Substitutions in a minibinder against a bacterial DUF302 domain-containing protein

The target is a bacterial DUF302 domain-containing protein.

Target sequence: MTTINFKRVINDSFDHVIERATKALAAEGFGILTRIDMHSKIKEKTGKEVIPTVILGACNPNLAYEAYTANSDVASLLPCNAVIREVAPGKMSVEFIKPTSMMTVLGDAKLTALAAEADAKIERALSNA

Starting binder sequence: SEEEEIREFLEAFFSDDFEESFADAQAFFAFLMSSPEFSEETKERILRYYLEFAKRYIRRRSS

Computed backbone of the complex, before any changes:
């Protein structure tokens, strides 16, 4: 069974990993639209404690447009979020859901090809971060 | 149950009573999918549930 996510562990500070991920994503055409301190949000909404976690909402406008024209009903459901967790001091996990993992459920052939392109871009960004 | 717990978490982020944005819900979904305590089987269930829940959200905003 294939993994659902791309994942890389980076030995650097939290702020440096955020900067490195942002730059690597920009190189693949992804701009950062949102930043969420998810550990704080979860505490606020549920009262539960989790490790420090930041989520960067990324968008590649060209890929987003193509997804929208292929299937406008579900295009907005395709998250391009980087999950950055401090798993130990100086050790950050950076993780993305593979676009193709999302598309297995949807079954649209146009979205499947586009998801493979997005997979390649995200995997490259993660490797170069 | 595990499925019920997942539903409760998702509903906390899709509630009509909050200054809820779809971006927050998508971020929480990404957080769940990267959580080390969930098996791949559980993550597949979370993915299916998220898509169902998000379709209801999109329909509500379209009407």
């Amino acid at each position: 069974m294939t993994t659902i996510n791309f994942k890389r562990v980076i030995n650097d500070s939290f702020d440096h990993v955020i900067e490195r991920a942002t730059k690597a994503l920009a190189a693949e055409g992804f701009g950062i639209l949102t930043r969420i301190d998810m550990h704080s949000k979860i505490k606020e909404k549920t009262g539960k404690e989790v490790i420090p976690t930041v989520i960067l909402g990324a968008c590649n406008p060209n890929l987003a447009y193509e997804a929208y024209t292929a299937n406008s009903d579900v295009a907005s459901l395709l998250p391009c979020n980087a999950v950055i967790r401090e798993v130990a001091p100086g050790k950050m996990s950076v993780e993305f859901i593979k676009p193709t993992s999302m598309m297995t459920v949807l079954g649209d052939a146009k979205l499947t090809a586009l998801a493979a392109e997005a997979d390649a871009k995200i995997e490259r960004a993660l490797s170069n971060a | 149950s595990e499925e019920e717990e997942i539903r409760e978490f998702l509903e906390a982020f899709f509630s009509d009573d909050f200054e809820e944005s779809f971006a927050d819900a998508q971020a929480f979904f990404a957080f769940l999918m990267s959580s080390p305590e969930f098996s791949e089987e559980t993550k597949e269930r979370i993915l299916r549930y998220y898509l169902e829940f998000a379709k209801r959200y999109i329909r509500r905003r379209s009407s």

All structures and binding outcomes described here are computed predictions, not assay measurements.

Round 1 introduces A30D, E40L and I58S into the starting binder and is predicted to destabilize the complex severely. The variant has no reliable pose, so only the original contacts can be read: A30 packs against target N81, E40 lies against target I4 and hydrogen bonds to its backbone, and I58 rests on target L77. Burying a charge, removing a hydrogen-bonding side chain and shrinking a hydrophobic one could each contribute. The starting design remains the running best.

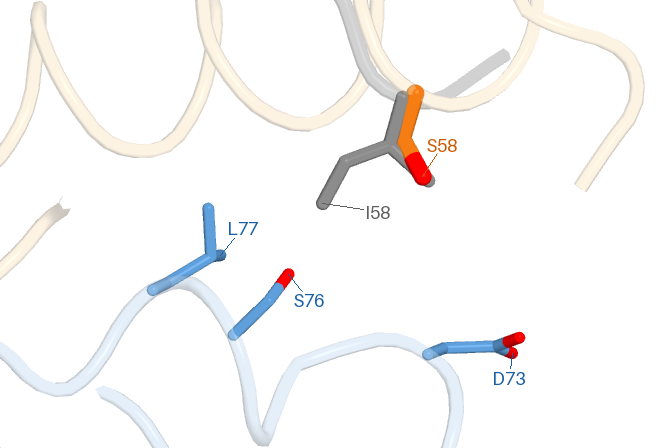
I58S near target D73, S76 and L77, with the variant laid onto the earlier pose, the old side chain in gray, the new one in orange and target residues in blue. In every panel, a dashed line is a polar contact in that particular model; the text counts only contacts that most of the models share.

Round 2 combines R7K, S15D, M33A and S34T, with a predicted beneficial effect. Binder positions 7 and 15 make no lasting target contact before or after. In helix 2, A33 gives up methionine's packing on target I4 but keeps the contact with target I97 and the backbone hydrogen bond to target N5. Binder T34 retains serine's side-chain hydrogen bond to target R85, adds one from its backbone and stays against target E95, though it leaves target V83. Firmer anchoring at R85 may explain the gain, but no substitution is isolated. All four enter the running best.

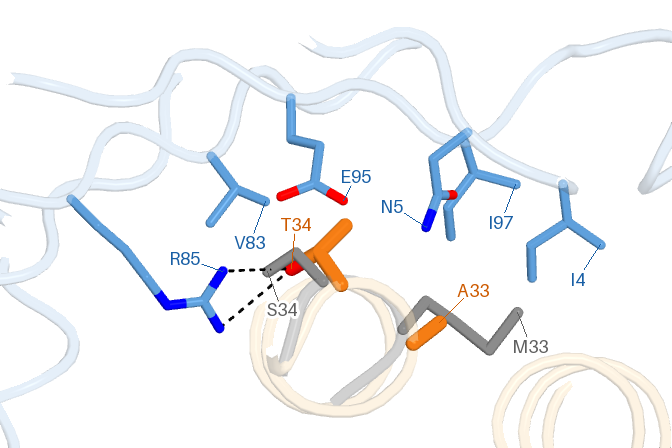
S34T and M33A with target I4, N5, V83, R85, E95 and I97.

In round 3, F13T, D24N, F28V and A33K are predicted to be highly deleterious, and no dependable pose emerges. In the running best, F13 packs on target K45, D24 forms a salt bridge with target K41, and F28 covers target M38 and I42. The set removes two aromatic rings and an acid while placing a lysine near hydrophobic target I97, any of which might be costly. It is discarded.

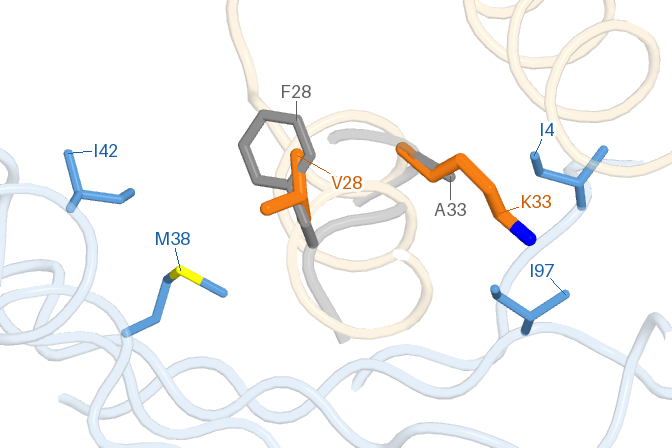
A33K and F28V with target I4, M38, I42 and I97.

Round 4 tests D24E, A33L and T34S, which are predicted to be harmful. E24 preserves the salt bridge to target K41 and adds packing on target I36, while L33 contacts target I4 in place of I97. S34 keeps the backbone hydrogen bond to target R85 but lacks the side-chain one, and binder F31 no longer packs on that arginine. A looser hold on R85 is a plausible cause, and the running best is unchanged.

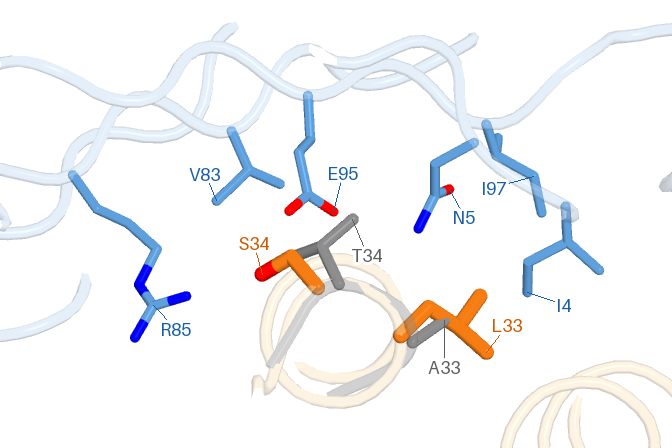
T34S and A33L with target I4, N5, V83, R85, E95 and I97.

Round 5 pairs F28A with Y50Q and is predicted to stabilize the complex. A28 only grazes target M38, where phenylalanine covered both M38 and I42, but binder F13 and F9 in helix 1 now reach those two residues, respectively. In helix 3, Q50 packs on target L77, which tyrosine scarcely reached. Removing bulky rings may let the helices settle more closely onto the target, although the two effects cannot be separated. Both substitutions are carried forward.

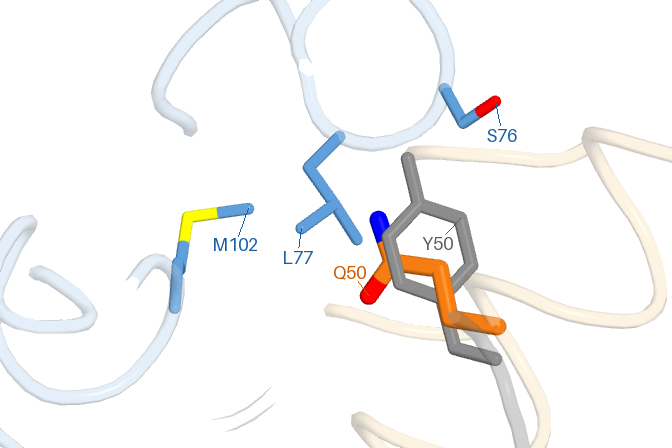
Y50Q with target S76, L77 and M102.

For round 6, A23I, A28E, K43L and Q50L give a strongly deleterious prediction, with no trustworthy pose. Beforehand, binder A23 sits against target T34, A28 lies near target M38, K43 packs on target I4 and Q50 on target L77. Enlarging both alanines could crowd helix 2 away from the target, and glutamate seems a poor neighbor for methionine. None of the four is kept.

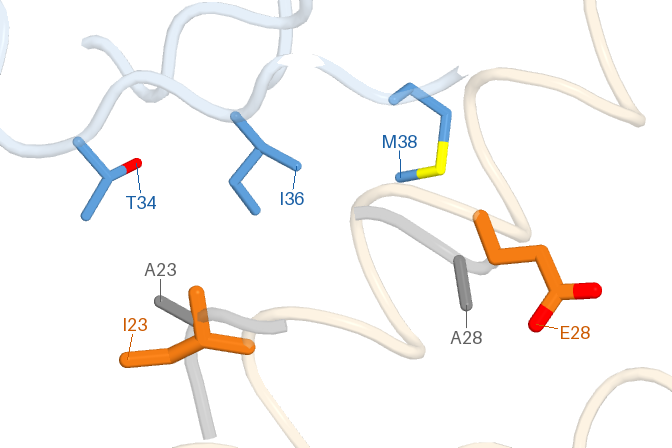
A23I and A28E with target T34, I36 and M38.

With D24L and E44R, round 7 is predicted to destabilize the complex. L24 packs on target I36 and K41 but cannot form aspartate's salt bridge. R44 maintains the packing on target I4 and adds a hydrogen bond to the backbone of target T2. The new contacts may fail to repay the lost charge pair, and the round 5 design remains the running best.

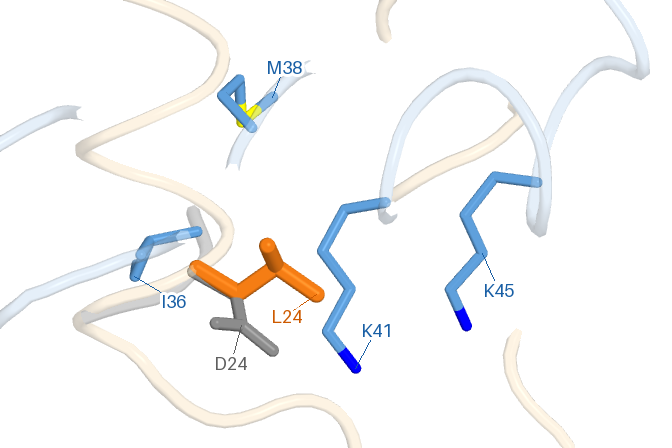
D24L with target I36, M38, K41 and K45.

Round 8 makes D24N and A28S, a pair predicted to be very harmful. N24 loses the salt bridge and has only glancing contact with target I36 and K41, while S28 is as marginal at target M38 as alanine was. Elsewhere, binder A12, F22 and A23 lose their packing. Because asparagine is close to aspartate in size, the missing charge is a likely factor, though serine's lower helix propensity could also matter. The pair is dropped.

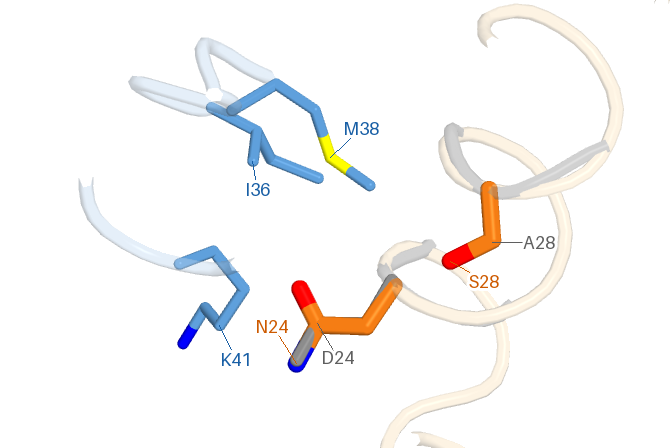
D24N and A28S with target I36, M38 and K41.

The substitutions of round 9, F22L, R48K and Q50V, are predicted to be deleterious. L22 largely withdraws from target S76, as does binder K48 from target V105. Binder V50 packs on target L77 and V105, but its neighbor L51 loses L77. Thinner packing around S76 and L77 may be responsible, along with valine's poor fit to a helix. The running best stands.

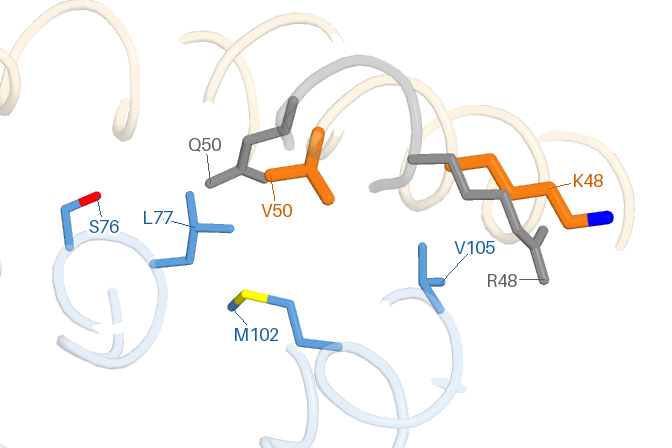
Q50V and R48K with target S76, L77, M102 and V105.

Round 10 brings together F18T, K55R and I58L and is predicted to be helpful. In helix 3, R55 packs on target D73 and forms a salt bridge with it, where lysine made only slight contact. L58 packs on target A75 and S76, whereas isoleucine just brushed S76. Binder T18, in a loop, comes only marginally into contact with target K45. The longer reach of arginine and the different branching of leucine plausibly secure the end of helix 3. All three join the running best.

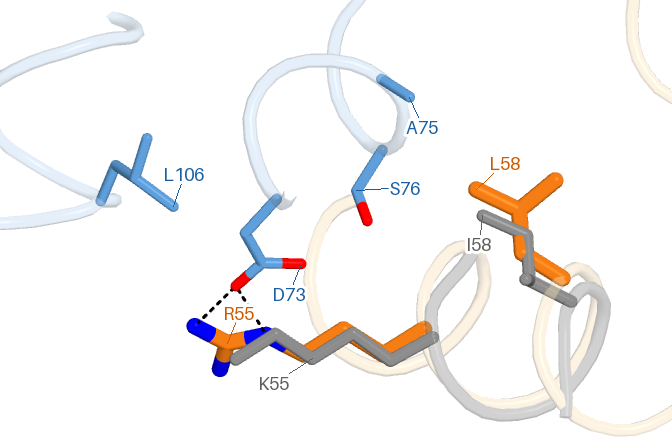
K55R and I58L with target D73, A75, S76 and L106.

In round 11, D24E, A28F, S35N and K43R are predicted to destabilize the complex substantially. The local contacts do not explain so large a loss: E24 keeps the salt bridge to target K41, F28 packs on target M38, N35 stays marginal at target R85, and R43 still meets target I4. Elsewhere, binder E20 loses its salt bridge to target K45, and binder A12 and E40 lose packing. The larger side chains may shift the binder's seating, and the set is rejected.

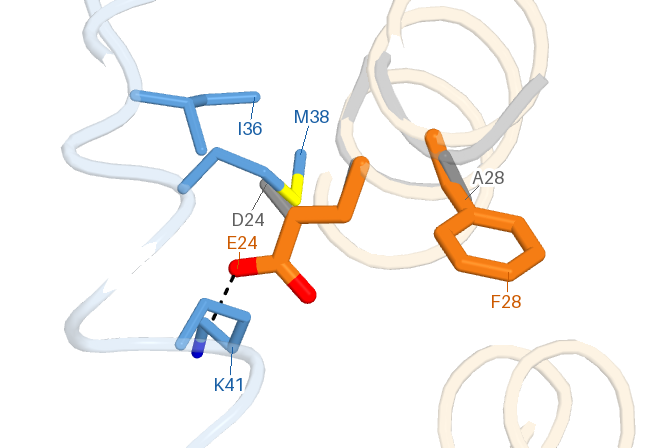
D24E and A28F with target I36, M38 and K41.

Round 12 applies E8K, F9L and Q26L, with a harmful predicted effect. Binder position 8 has no steady target contact in either form, and L9 retains little of phenylalanine's packing on target I42. Q26 hydrogen bonds to the backbone of target S76 and L78, which a leucine side chain cannot do. Losing this polar anchor and the aromatic contact probably accounts for the result. The running best is retained.

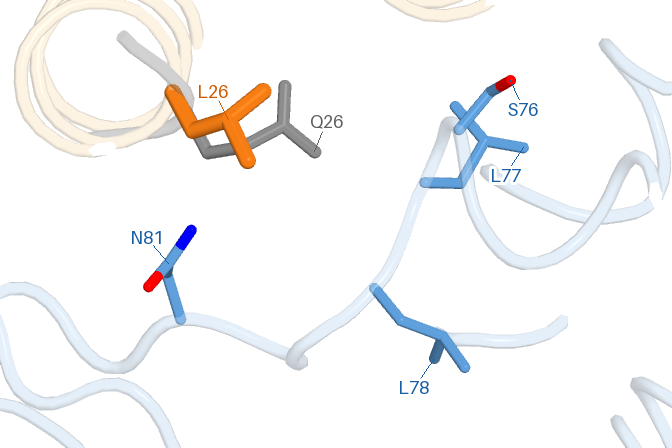
Q26L with target S76, L77, L78 and N81.

A12G, E20M, L51K and L58I make up round 13 and are predicted to be deleterious. G12 loses most of alanine's contact with target T46, M20 forfeits the salt bridge to target K45, and I58 no longer packs on target A75 and S76. K51 still lies against target L77, V105 and L106, but it brings a charge to a hydrophobic patch. Each change is a credible liability, and none is adopted.

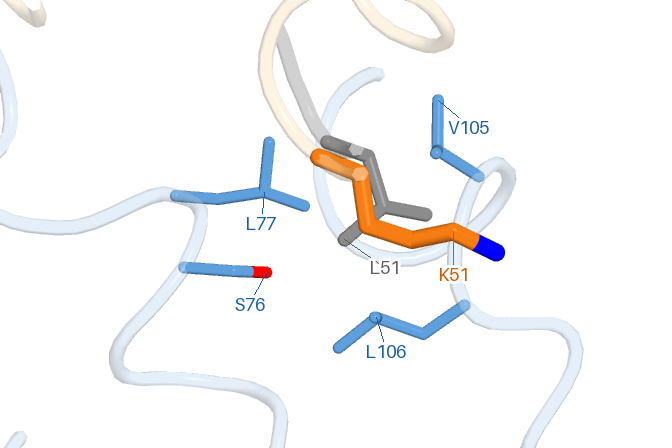
L51K with target S76, L77, V105 and L106.

Round 14, with F31I and E44Q, is predicted to destabilize the complex. Binder F31 fills a site formed by target M38, I42, V50, T53 and R85. Isoleucine keeps M38 and the backbone hydrogen bond to R85 and touches target I55, but gives up the remaining packing. Since Q44 meets target I4 as glutamate did, the underfilled site is the likelier cause. The running best does not change.

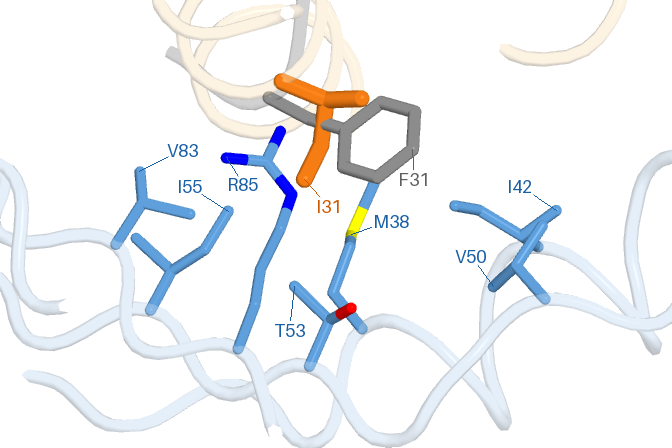
F31I with target M38, I42, V50, T53, I55, V83 and R85.

For round 15, the prediction for D17E and R56E is neutral. Neither binder position holds a steady contact with the target before or after, which probably explains why even a charge reversal is tolerated. The substitutions offer no clear gain and are not carried forward.

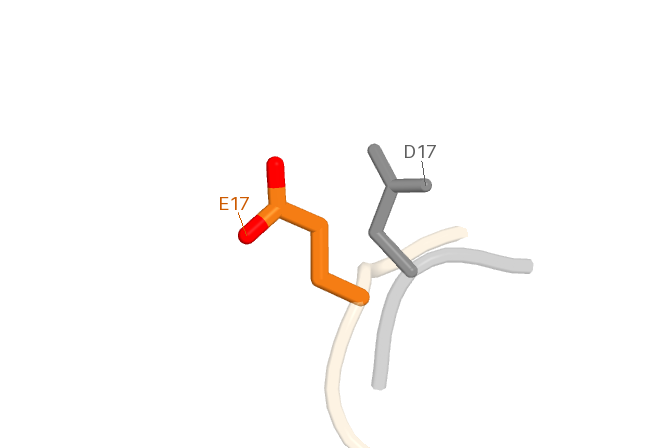
D17E, with no target residue close enough to be drawn.

Round 16 introduces A23L, T34A, L47G and L58S and is predicted to be severely harmful. Binder L47 packs on target I4, I97, S101, M102 and V105, and glycine leaves only a faint contact with V105. A34 loses the side-chain hydrogen bond to target R85, S58 leaves target A75 and S76, and L23 makes only light contacts. Emptying the L47 site, with a residue that also weakens helices, is probably a major part of the loss. The variant is discarded.

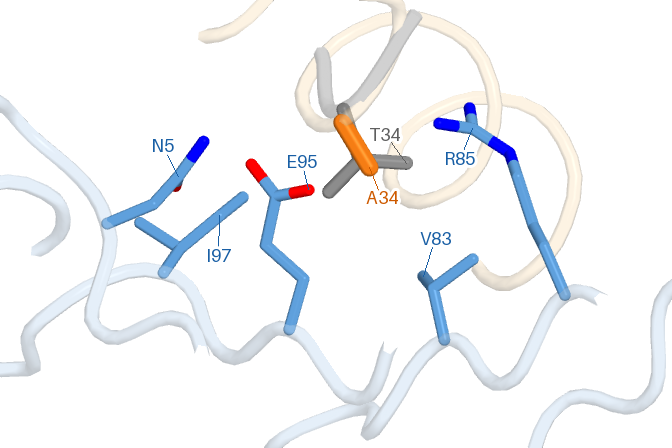
T34A with target N5, V83, R85, E95 and I97.

In round 17, I6V and R48E are predicted to be harmless, with no clear benefit. Binder position 6 stays clear of the target, and E48 retains little of arginine's packing on target V105, suggesting that this contact is dispensable. The running best is unchanged.

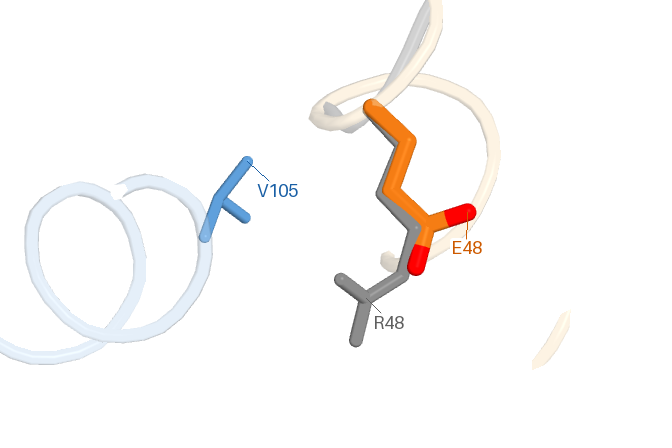
R48E with target V105.

The best design overall comes from round 10 and carries R7K, S15D, F18T, F28A, M33A, S34T, Y50Q, K55R and I58L. Its modelled interface is confident, and its predicted binding is far better than that of the starting design.

Final binder sequence: SEEEEIKEFLEAFFDDDTEESFADAQAAFAFLATSPEFSEETKERILRYQLEFARRYLRRRSS

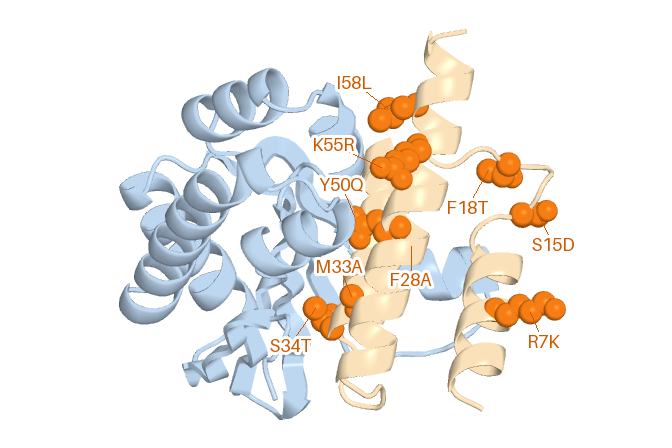
The final complex, with the target in pale blue, the binder in pale orange and side chains that differ from the start as orange spheres.

The predictions favor a binder that fills this target's hydrophobic sites, although individual preferences are inferred from grouped substitutions. These call for an aromatic residue at binder position 31 against target M38, I42, V50 and T53, leucine at 47 against target I4, I97 and M102, and leucine at 51 against target L77, V105 and L106. Binder F9 and F13 cover the target helix bearing M38 and I42, while binder F22, Q50 and L58 pack around target A75 to L77.

The favored polar anchors are binder Q26 to the backbone of target S76 and L78, binder T34 to target R85, and binder E40 to the backbone of target I4. Salt bridges join binder E20 to target K45, D24 to target K41 and R55 to target D73. At binder position 24, every replacement for aspartate appears in a poorer variant, including glutamate, which keeps the bridge. The predictions argue against enlarging the binder alanines at 23, 28, 30 and 33, shrinking the hydrophobic anchors, putting charges against nonpolar patches, or trading polar anchors for extra packing. Binder positions 6, 17, 48 and 56 appear tolerant of the changes tried.